# A minibinder for a Paraburkholderia DUF1488 family protein

The surface covered by the binder lay on a DUF1488 family protein from Paraburkholderia, possibly one domain of a longer chain. It comprised a short strand near the N-terminus, the loops at either end of that strand, and one face of a helix. The binder was a miniprotein of 64 residues. All structures and outcomes below come from a structural model, and although plausible, none was checked by experiment.

Target sequence: MQSEIESDVAITADRQAVNFTVKVRGRPVYCSVTRQALEEWFWLPKQASDEKLLKAFFDGVNRISAVATRKSLRTGTGESRLVLEKRDFEIGI

Starting binder sequence: SNRILRAFLARRPDGTSYMVAVELAPGSYLVVVRAPDGTVVYRRPYRTEREARRAARRIARRLQ

The two are predicted to dock like this:
Amino acid sequence: MQSEIESDVAITADRQAVNFTVKVRGRPVYCSVTRQALEEWFWLPKQASDEKLLKAFFDGVNRISAVATRKSLRTGTGESRLVLEKRDFEIGI
Amino acid sequence: SNRILRAFLARRPDGTSYMVAVELAPGSYLVVVRAPDGTVVYRRPYRTEREARRAARRIARRLQ
């Protein structure tokens, strides 16, 4: 089963993450991806503007969505937002 | 630069994706639409975030 970003995304108030939602097996999973993950894996410059943050997010959206889906299926979805950190993108393959 | 509160992609039938954003500016909320190369093709102020979000959705529908 494949997932995709369902709605608009929002930058958190502290600007350290992008909040988004993916649909996994027909249900919304509320997620975020940290700025550090985007800096490490998606070419986001340090101290980048909000525009560059969102560009990095959207340029990487397929991979980010896939990682969110995989983490959701592996760990289950609780009451809290599923956070994607830089380690979640560490895959040789 | 202005703080972006929300954003989404609007994909045109030819596959071109525009980023539609609601930004917080001094005294207003902006709707800003960017082409894939970053070129701003729409920028208009609104008094409230609600008005800006409604306009952003309307613009996205016309793009799609």

Each round made one mutation in the best design so far and was judged against that design. Mutations always refer to the binder.

## Round 1: E49L

E49 sat in the binder's helix. It had no assignable contacts, because the model could not place the starting design reliably on the target. With leucine there, the design was a far better predicted binder, and E49L was carried forward.

L49 made no consistent contact with the target, so the contacts did not explain the gain. Leucine may have steadied the binder's fold, or removing a negative charge may have eased the approach to an acidic surface.

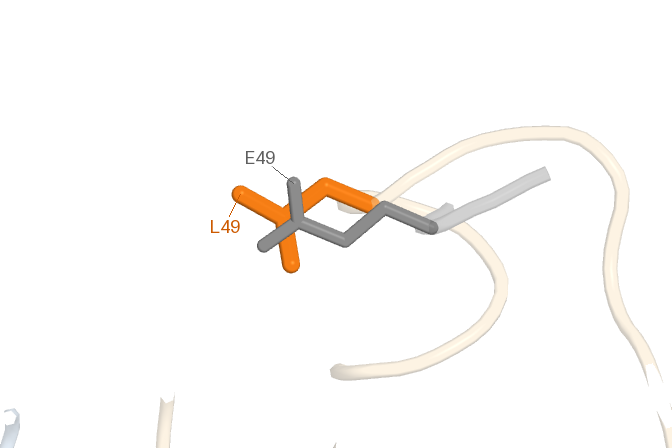
E49L, with no target residue near enough to draw; close-ups show the old side chain in gray, the new one in orange and target residues in blue. Here and below, any dashes link polar atoms that lie close in one sampled model; a bond that most other predictions lack is treated as absent in the text.

## Round 2: R53D

R53, also in the binder's helix, formed a salt bridge with target D8. The predicted effect of changing it to aspartate was strongly negative, and arginine stayed.

The variant had no dependable position on the target. A long, positive side chain had become a short, negative one, which probably broke the bridge and put repulsion in its place.

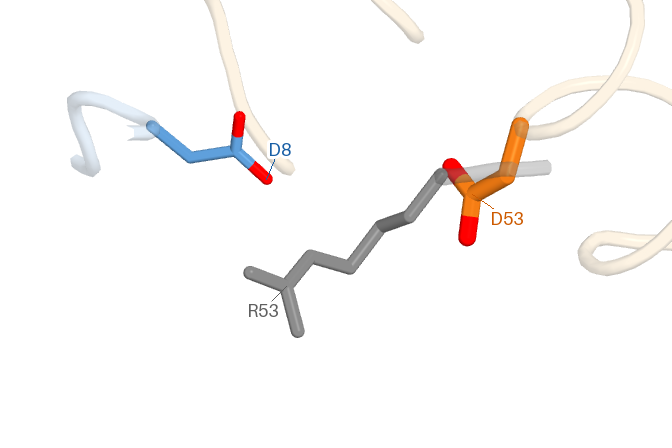
R53D beside target D8.

## Round 3: R57Y

One helical turn further along, binder R57 only grazed target I5 and E6. The modelled interface deteriorated sharply with tyrosine, and the mutation was dropped.

The model could no longer settle on a binding arrangement. Such light contacts hardly accounted for the loss, although arginine's charge may have helped at a distance near target E6 and D8.

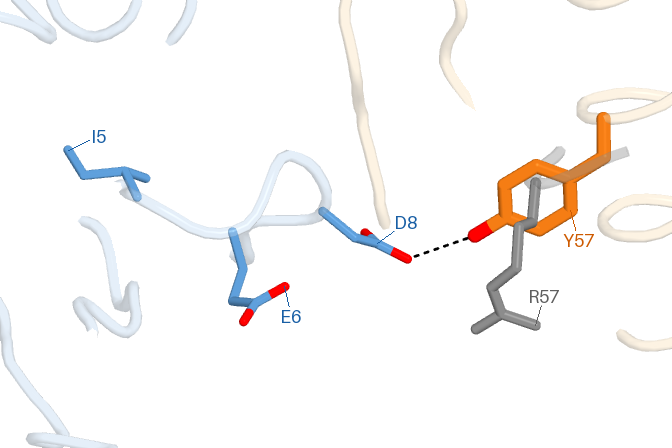
R57Y with target I5, E6 and D8.

## Round 4: N2D

N2, in the binder's N-terminal loop, brushed against target D50. Aspartate made the design a much poorer predicted binder, so N2 was retained.

No reliable placement emerged for this variant. Asparagine and aspartate are nearly the same shape, which pointed to charge as the cause: a new carboxylate near target D50 would probably be repelled.

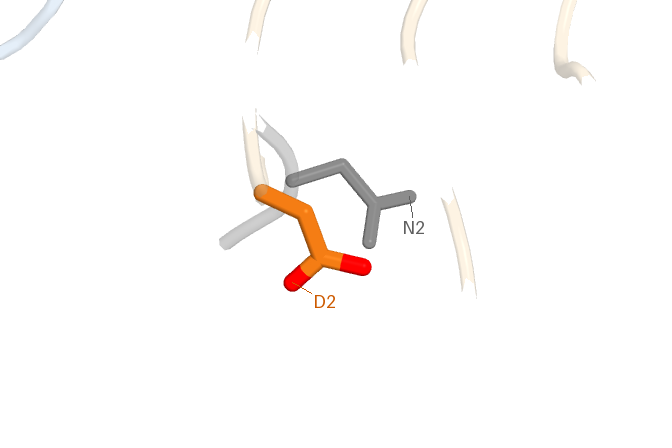
N2D, with no target residue close enough to be shown.

## Round 5: F8M

F8, in the binder's first strand, lay against target I5, E6, S7 and D8. On changing it to methionine, the modelled interface improved greatly. F8M joined E49L in the best design so far.

M8 touched only target D8, while binder M19 gained a contact with target F58. A side chain without a rigid ring may have let the binder settle more snugly against the target helix. Touching more of the target had not made phenylalanine the better choice.

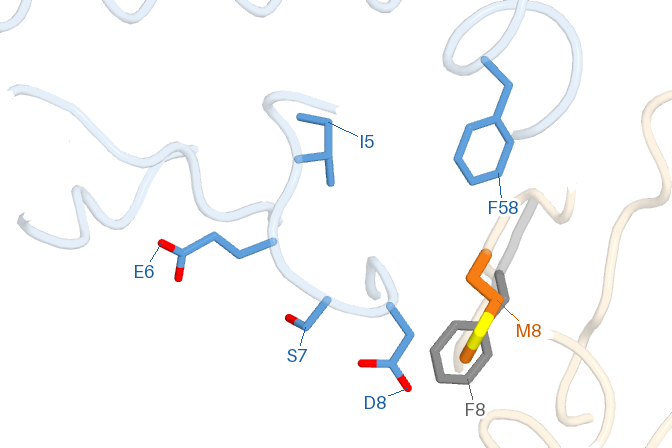
F8M among target I5, E6, S7, D8 and F58.

## Round 6: R34N

R34, in the binder's third strand, rested against target E51 and formed a salt bridge with it. Asparagine had a negative predicted effect and was not adopted.

N34 had no lasting contact with the target, and binder E23 now lay close to the like charge of target E51. Arginine had probably both attracted that glutamate and offset the binder's own nearby acid, which a neutral residue could not do.

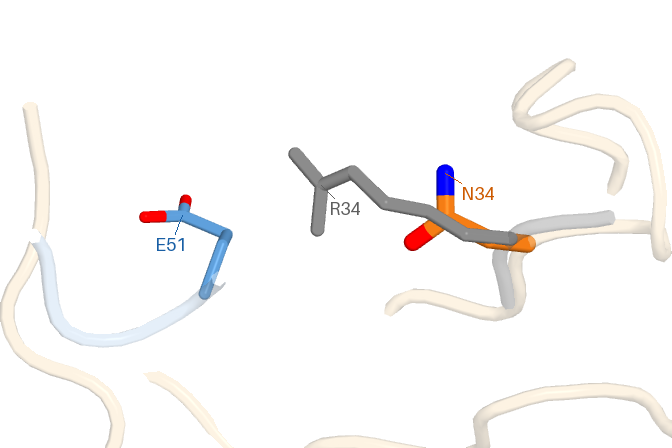
R34N next to target E51.

## Round 7: M8Y

Binder M8, whose contact was with target D8, was changed to tyrosine. The result was a far poorer predicted binder, and methionine remained.

Y8 touched target S7 as well as D8, much as phenylalanine had. Both aromatic residues fared much worse than methionine, suggesting that a bulky ring fitted badly beside this part of the target.

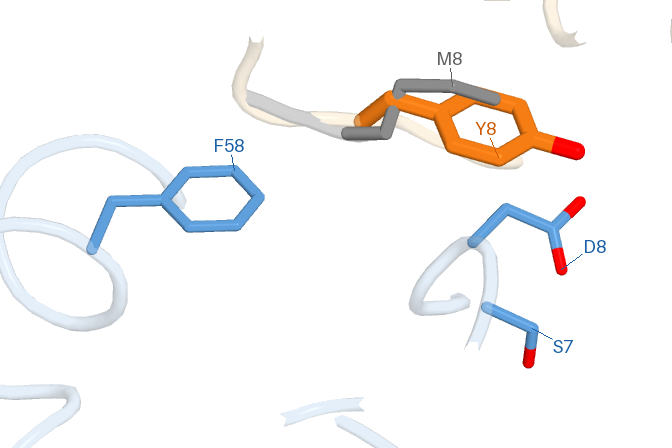
M8Y with target S7, D8 and F58.

## Round 8: R53K

Lysine replaced binder R53, the salt-bridge partner of target D8, preserving the positive charge. The modelled interface deteriorated severely, so R53 was kept.

K53 did not stay in contact with the target, and the backbone hydrogen bond between binder L5 and target I11 disappeared. Charge alone was apparently insufficient. Arginine's reach and its flat guanidinium group, well suited to gripping a carboxylate, seemed to offer what neither lysine nor aspartate could.

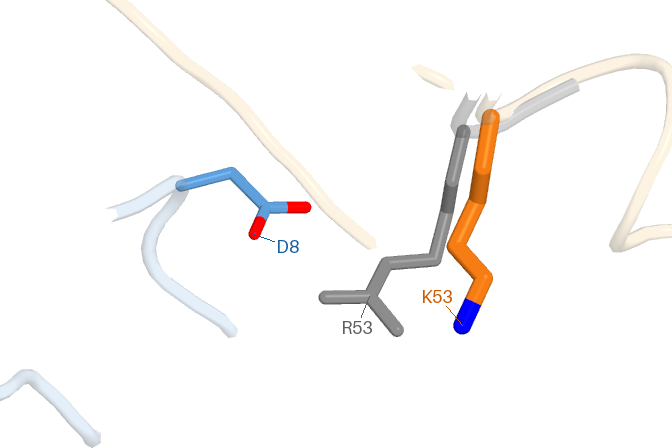
R53K beside target D8.

## Round 9: I4L

I4, in the binder's N-terminal loop, nestled against target D50, E51 and L54, and its backbone hydrogen-bonded to D50. Its isomer leucine had a large negative predicted effect and was discarded.

The binder's position became uncertain. The two residues have the same size and similar hydrophobicity, so shape was the likely difference. Isoleucine branches closer to the backbone, which may have suited the surface and held the loop ready for its hydrogen bond.

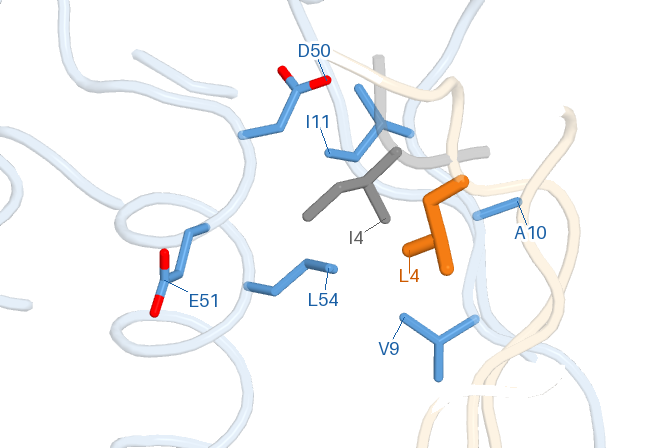
I4L amid target V9, A10, I11, D50, E51 and L54.

## Round 10: L9A

L9, in the binder's first strand, leaned on target F58. Trimming it to alanine gave a poorer predicted binder, and leucine stayed.

A9 still touched target F58. A methyl group probably covered the aromatic ring less well than leucine did, so the contact survived with a looser fit.

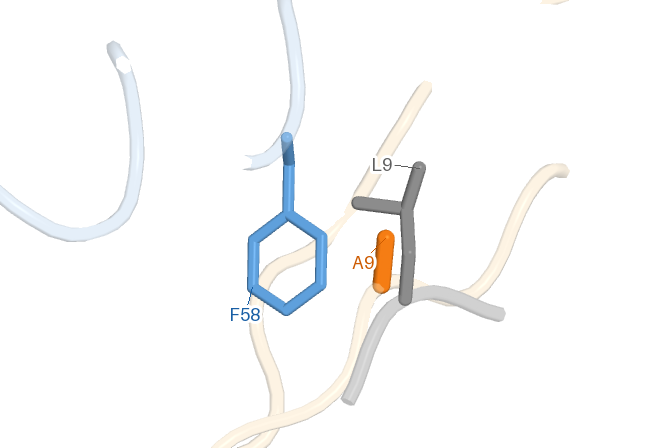
L9A against target F58.

## Round 11: A7Y

Binder A7 formed a backbone-to-backbone hydrogen bond with target V9, while its side chain met target L54 and F58. With tyrosine in its place, the modelled interface deteriorated badly, and alanine was retained.

The model found no convincing way to dock the variant. There was probably no room for a ring between the paired strands and the target helix, so tyrosine would have pushed the partners apart.

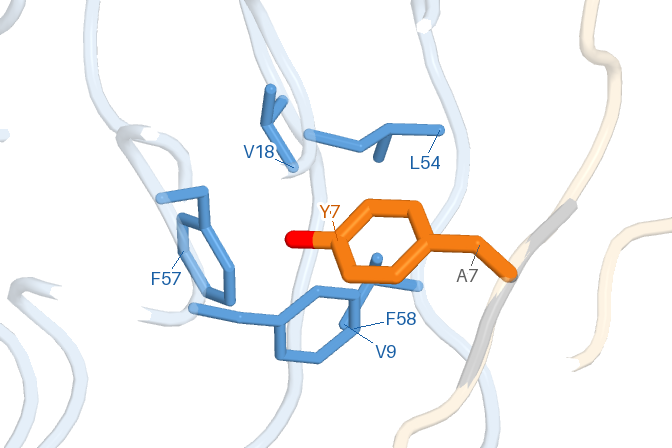
A7Y laid onto the earlier design's pose, with target V9, V18, L54, F57 and F58.

## Round 12: M8I

Isoleucine was substituted for binder M8, which lay against target D8. The predicted effect was about neutral, and the best design so far kept methionine.

I8 made the same contact with target D8. Since isoleucine is stiffer than methionine, flexibility did not seem essential. The two favored residues at this position were both medium-sized and non-aromatic.

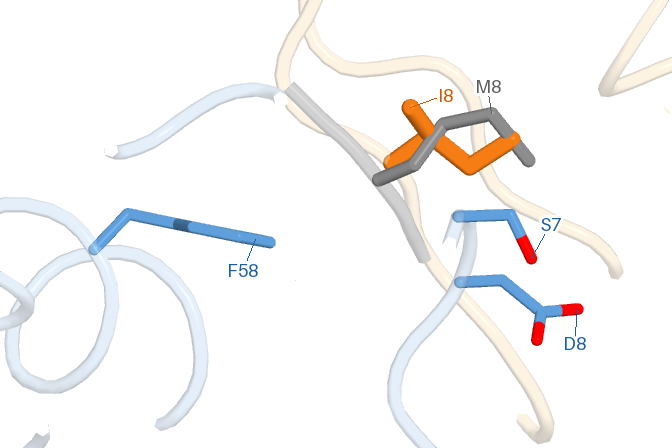
M8I with target S7, D8 and F58.

## Round 13: R34M

Binder R34, which touched target E51 and paired with its charge, was changed to methionine. This variant was a much poorer predicted binder and was set aside.

It could not be positioned with any certainty. Methionine offered a long side chain but no charge, so it and asparagine together suggested that the salt bridge mattered. The contacts did not explain why methionine lost more.

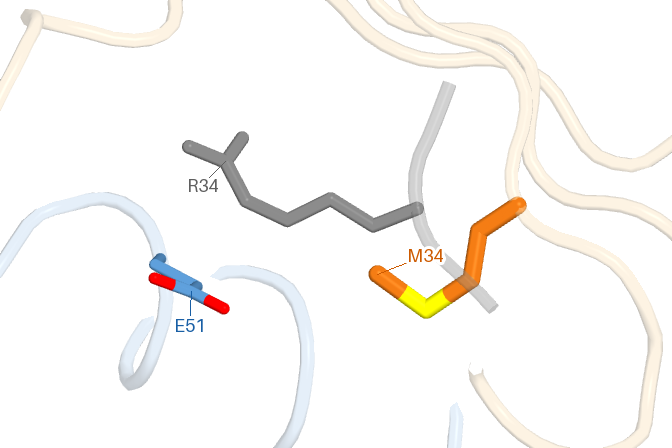
R34M next to target E51.

## Round 14: R6W

R6, in the binder's first strand, lay across target D8 and A10 and made a salt bridge with D8. The predicted effect of tryptophan was heavily negative, so arginine remained.

W6 touched target D8 and hydrogen-bonded to it. Binder R57 picked up a salt bridge with D8, and binder M8 reached target S7. However, binder L5 lost its backbone bond to target I11, and binder A7 left target L54 and F58. Without R6 the strand seemed to shift, and the new contacts did not compensate.

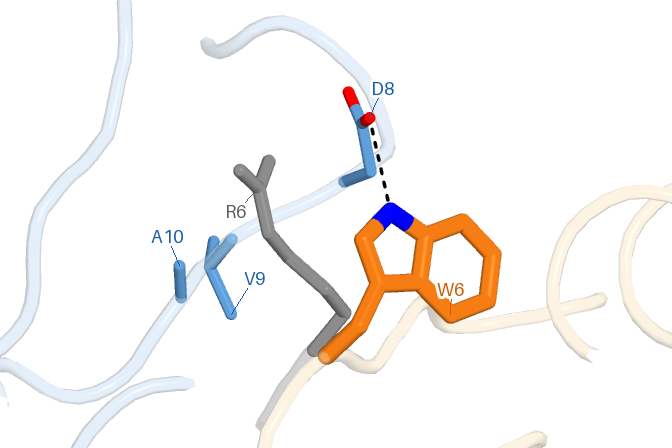
R6W with target D8, V9 and A10.

## Round 15: R3W

R3, in the binder's N-terminal loop, hydrogen-bonded to the backbone of target T12 and A13. It also rested on target A13 and R15, despite sharing the latter's charge. Tryptophan caused a steep deterioration in the modelled interface and was not kept.

No trustworthy arrangement of the complex was found. The rigid indole probably could not reproduce arginine's hydrogen bonds to the loop, which seemed to matter more than relief from the charge repulsion.

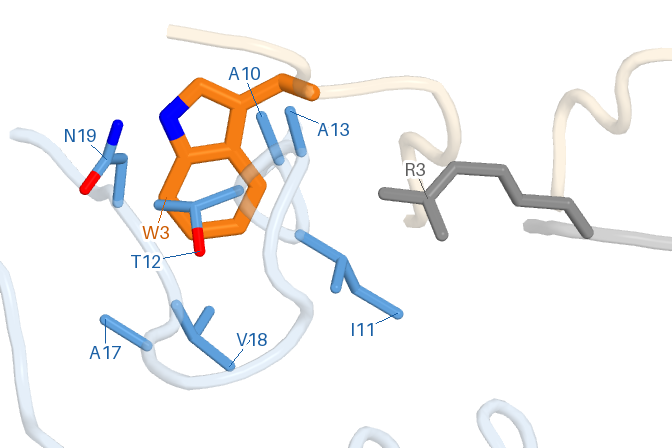
R3W overlaid on the earlier design's pose, near target A10, I11, T12, A13, A17, V18 and N19.

## Round 16: L9F

Binder L9, in contact with target F58, was enlarged to phenylalanine. The design became a poorer predicted binder, and L9 stayed.

F9 still touched target F58, but binder A7 and M19 both lost that residue, and M19 gained target E51. The larger ring may have crowded its neighbors away. With alanine also unfavorable, leucine appeared to be about the right size.

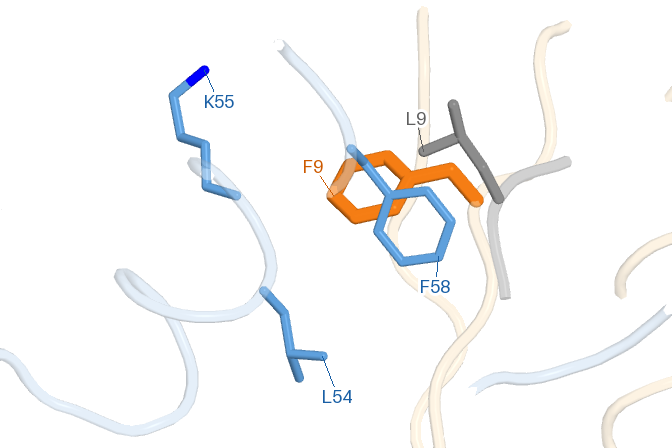
L9F with target L54, K55 and F58.

## Round 17: Y42D

Y42, in the binder's fourth strand, had no regular contact with the target. Aspartate had a positive predicted effect, and Y42D was carried forward with E49L and F8M.

D42 likewise stayed clear of the target, leaving the gain unexplained by contacts. An effect within the arginine-rich binder was possible, such as a favorable pairing of charges.

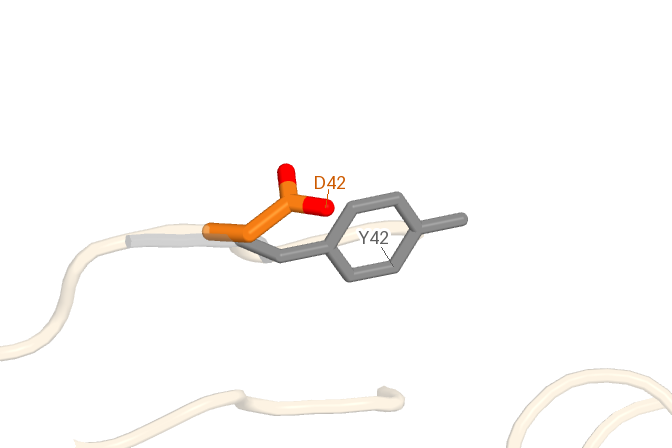
Y42D, with no target residue within drawing range.

## Round 18: R6Q

Glutamine replaced binder R6, which touched target A10 and formed a salt bridge with target D8. The modelled interface deteriorated greatly, and the mutation was dropped.

Q6 touched and hydrogen-bonded to target D8, but the backbone bond from binder L5 to target I11 was lost, as with tryptophan. A neutral hydrogen bond apparently could not replace arginine's salt bridge and its contact with target A10 in holding the strands together.

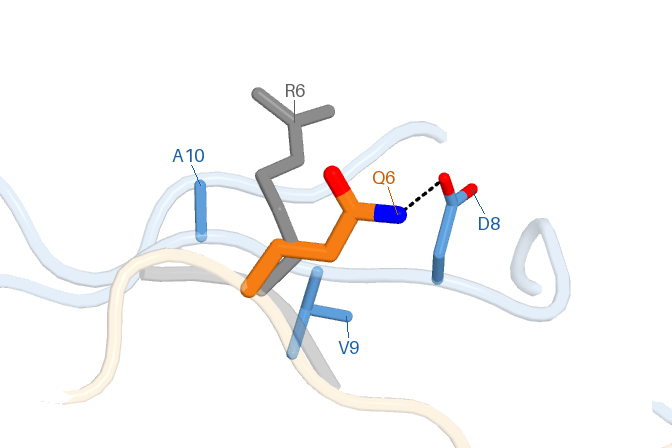
R6Q with target D8, V9 and A10.

## Round 19: M19L

M19, in the binder's second strand, sat against target E51, L54 and F58. With leucine, the design was neither a better nor a poorer predicted binder to any clear degree, so methionine was kept.

L19 touched target L54 and F58 but not E51. Binder I4 gained a contact with target I11, while binder A7 lost target F58. These shifts may have balanced out, with either side chain covering the hydrophobic patch adequately.

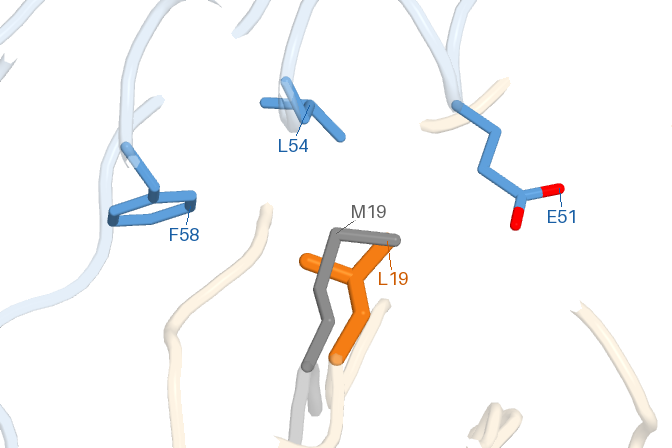
M19L against target E51, L54 and F58.

## The final design

The best design overall carried F8M, Y42D and E49L. It was a far better predicted binder than the starting design, and the model placed it on the target with confidence.

Final binder sequence: SNRILRAMLARRPDGTSYMVAVELAPGSYLVVVRAPDGTVVDRRPYRTLREARRAARRIARRLQ

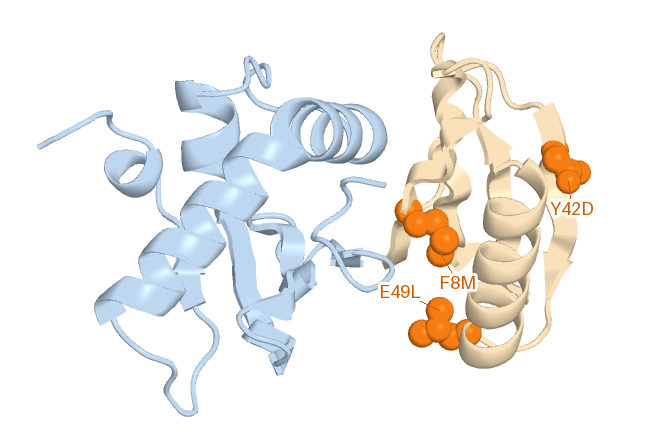
The whole final complex, with the target in pale blue, the binder in pale orange and side chains that differ from the start as orange spheres.

## What this target wants from a binder

The predictions favored a binder strand paired with the target's strand, through backbone hydrogen bonds from binder L5 to target I11 and from binder A7 to target V9. Beside this pairing, target L54 and F58 called for closely fitted hydrophobic side chains. On the binder, that meant isoleucine at position 4, a small alanine at 7, leucine at 9, and methionine or leucine at 19. Binder position 8, next to target D8, preferred methionine or isoleucine to an aromatic ring.

Around that core, the predictions favored arginines. Binder R6 and R53 paired with target D8, binder R34 paired with target E51, and binder R3 held the backbone of target T12 and A13. Every replacement tried at these positions gave a poorer predicted binder, even lysine at 53. Binder R57 was also preferred to tyrosine despite its light contact.

The changes to avoid were added acids near target D8 or D50, loss of those arginines, and aromatic rings at binder positions 6 to 9. Away from the target, the model favored leucine at binder position 49 and aspartate at 42, so positions outside the interface were also worth exploring.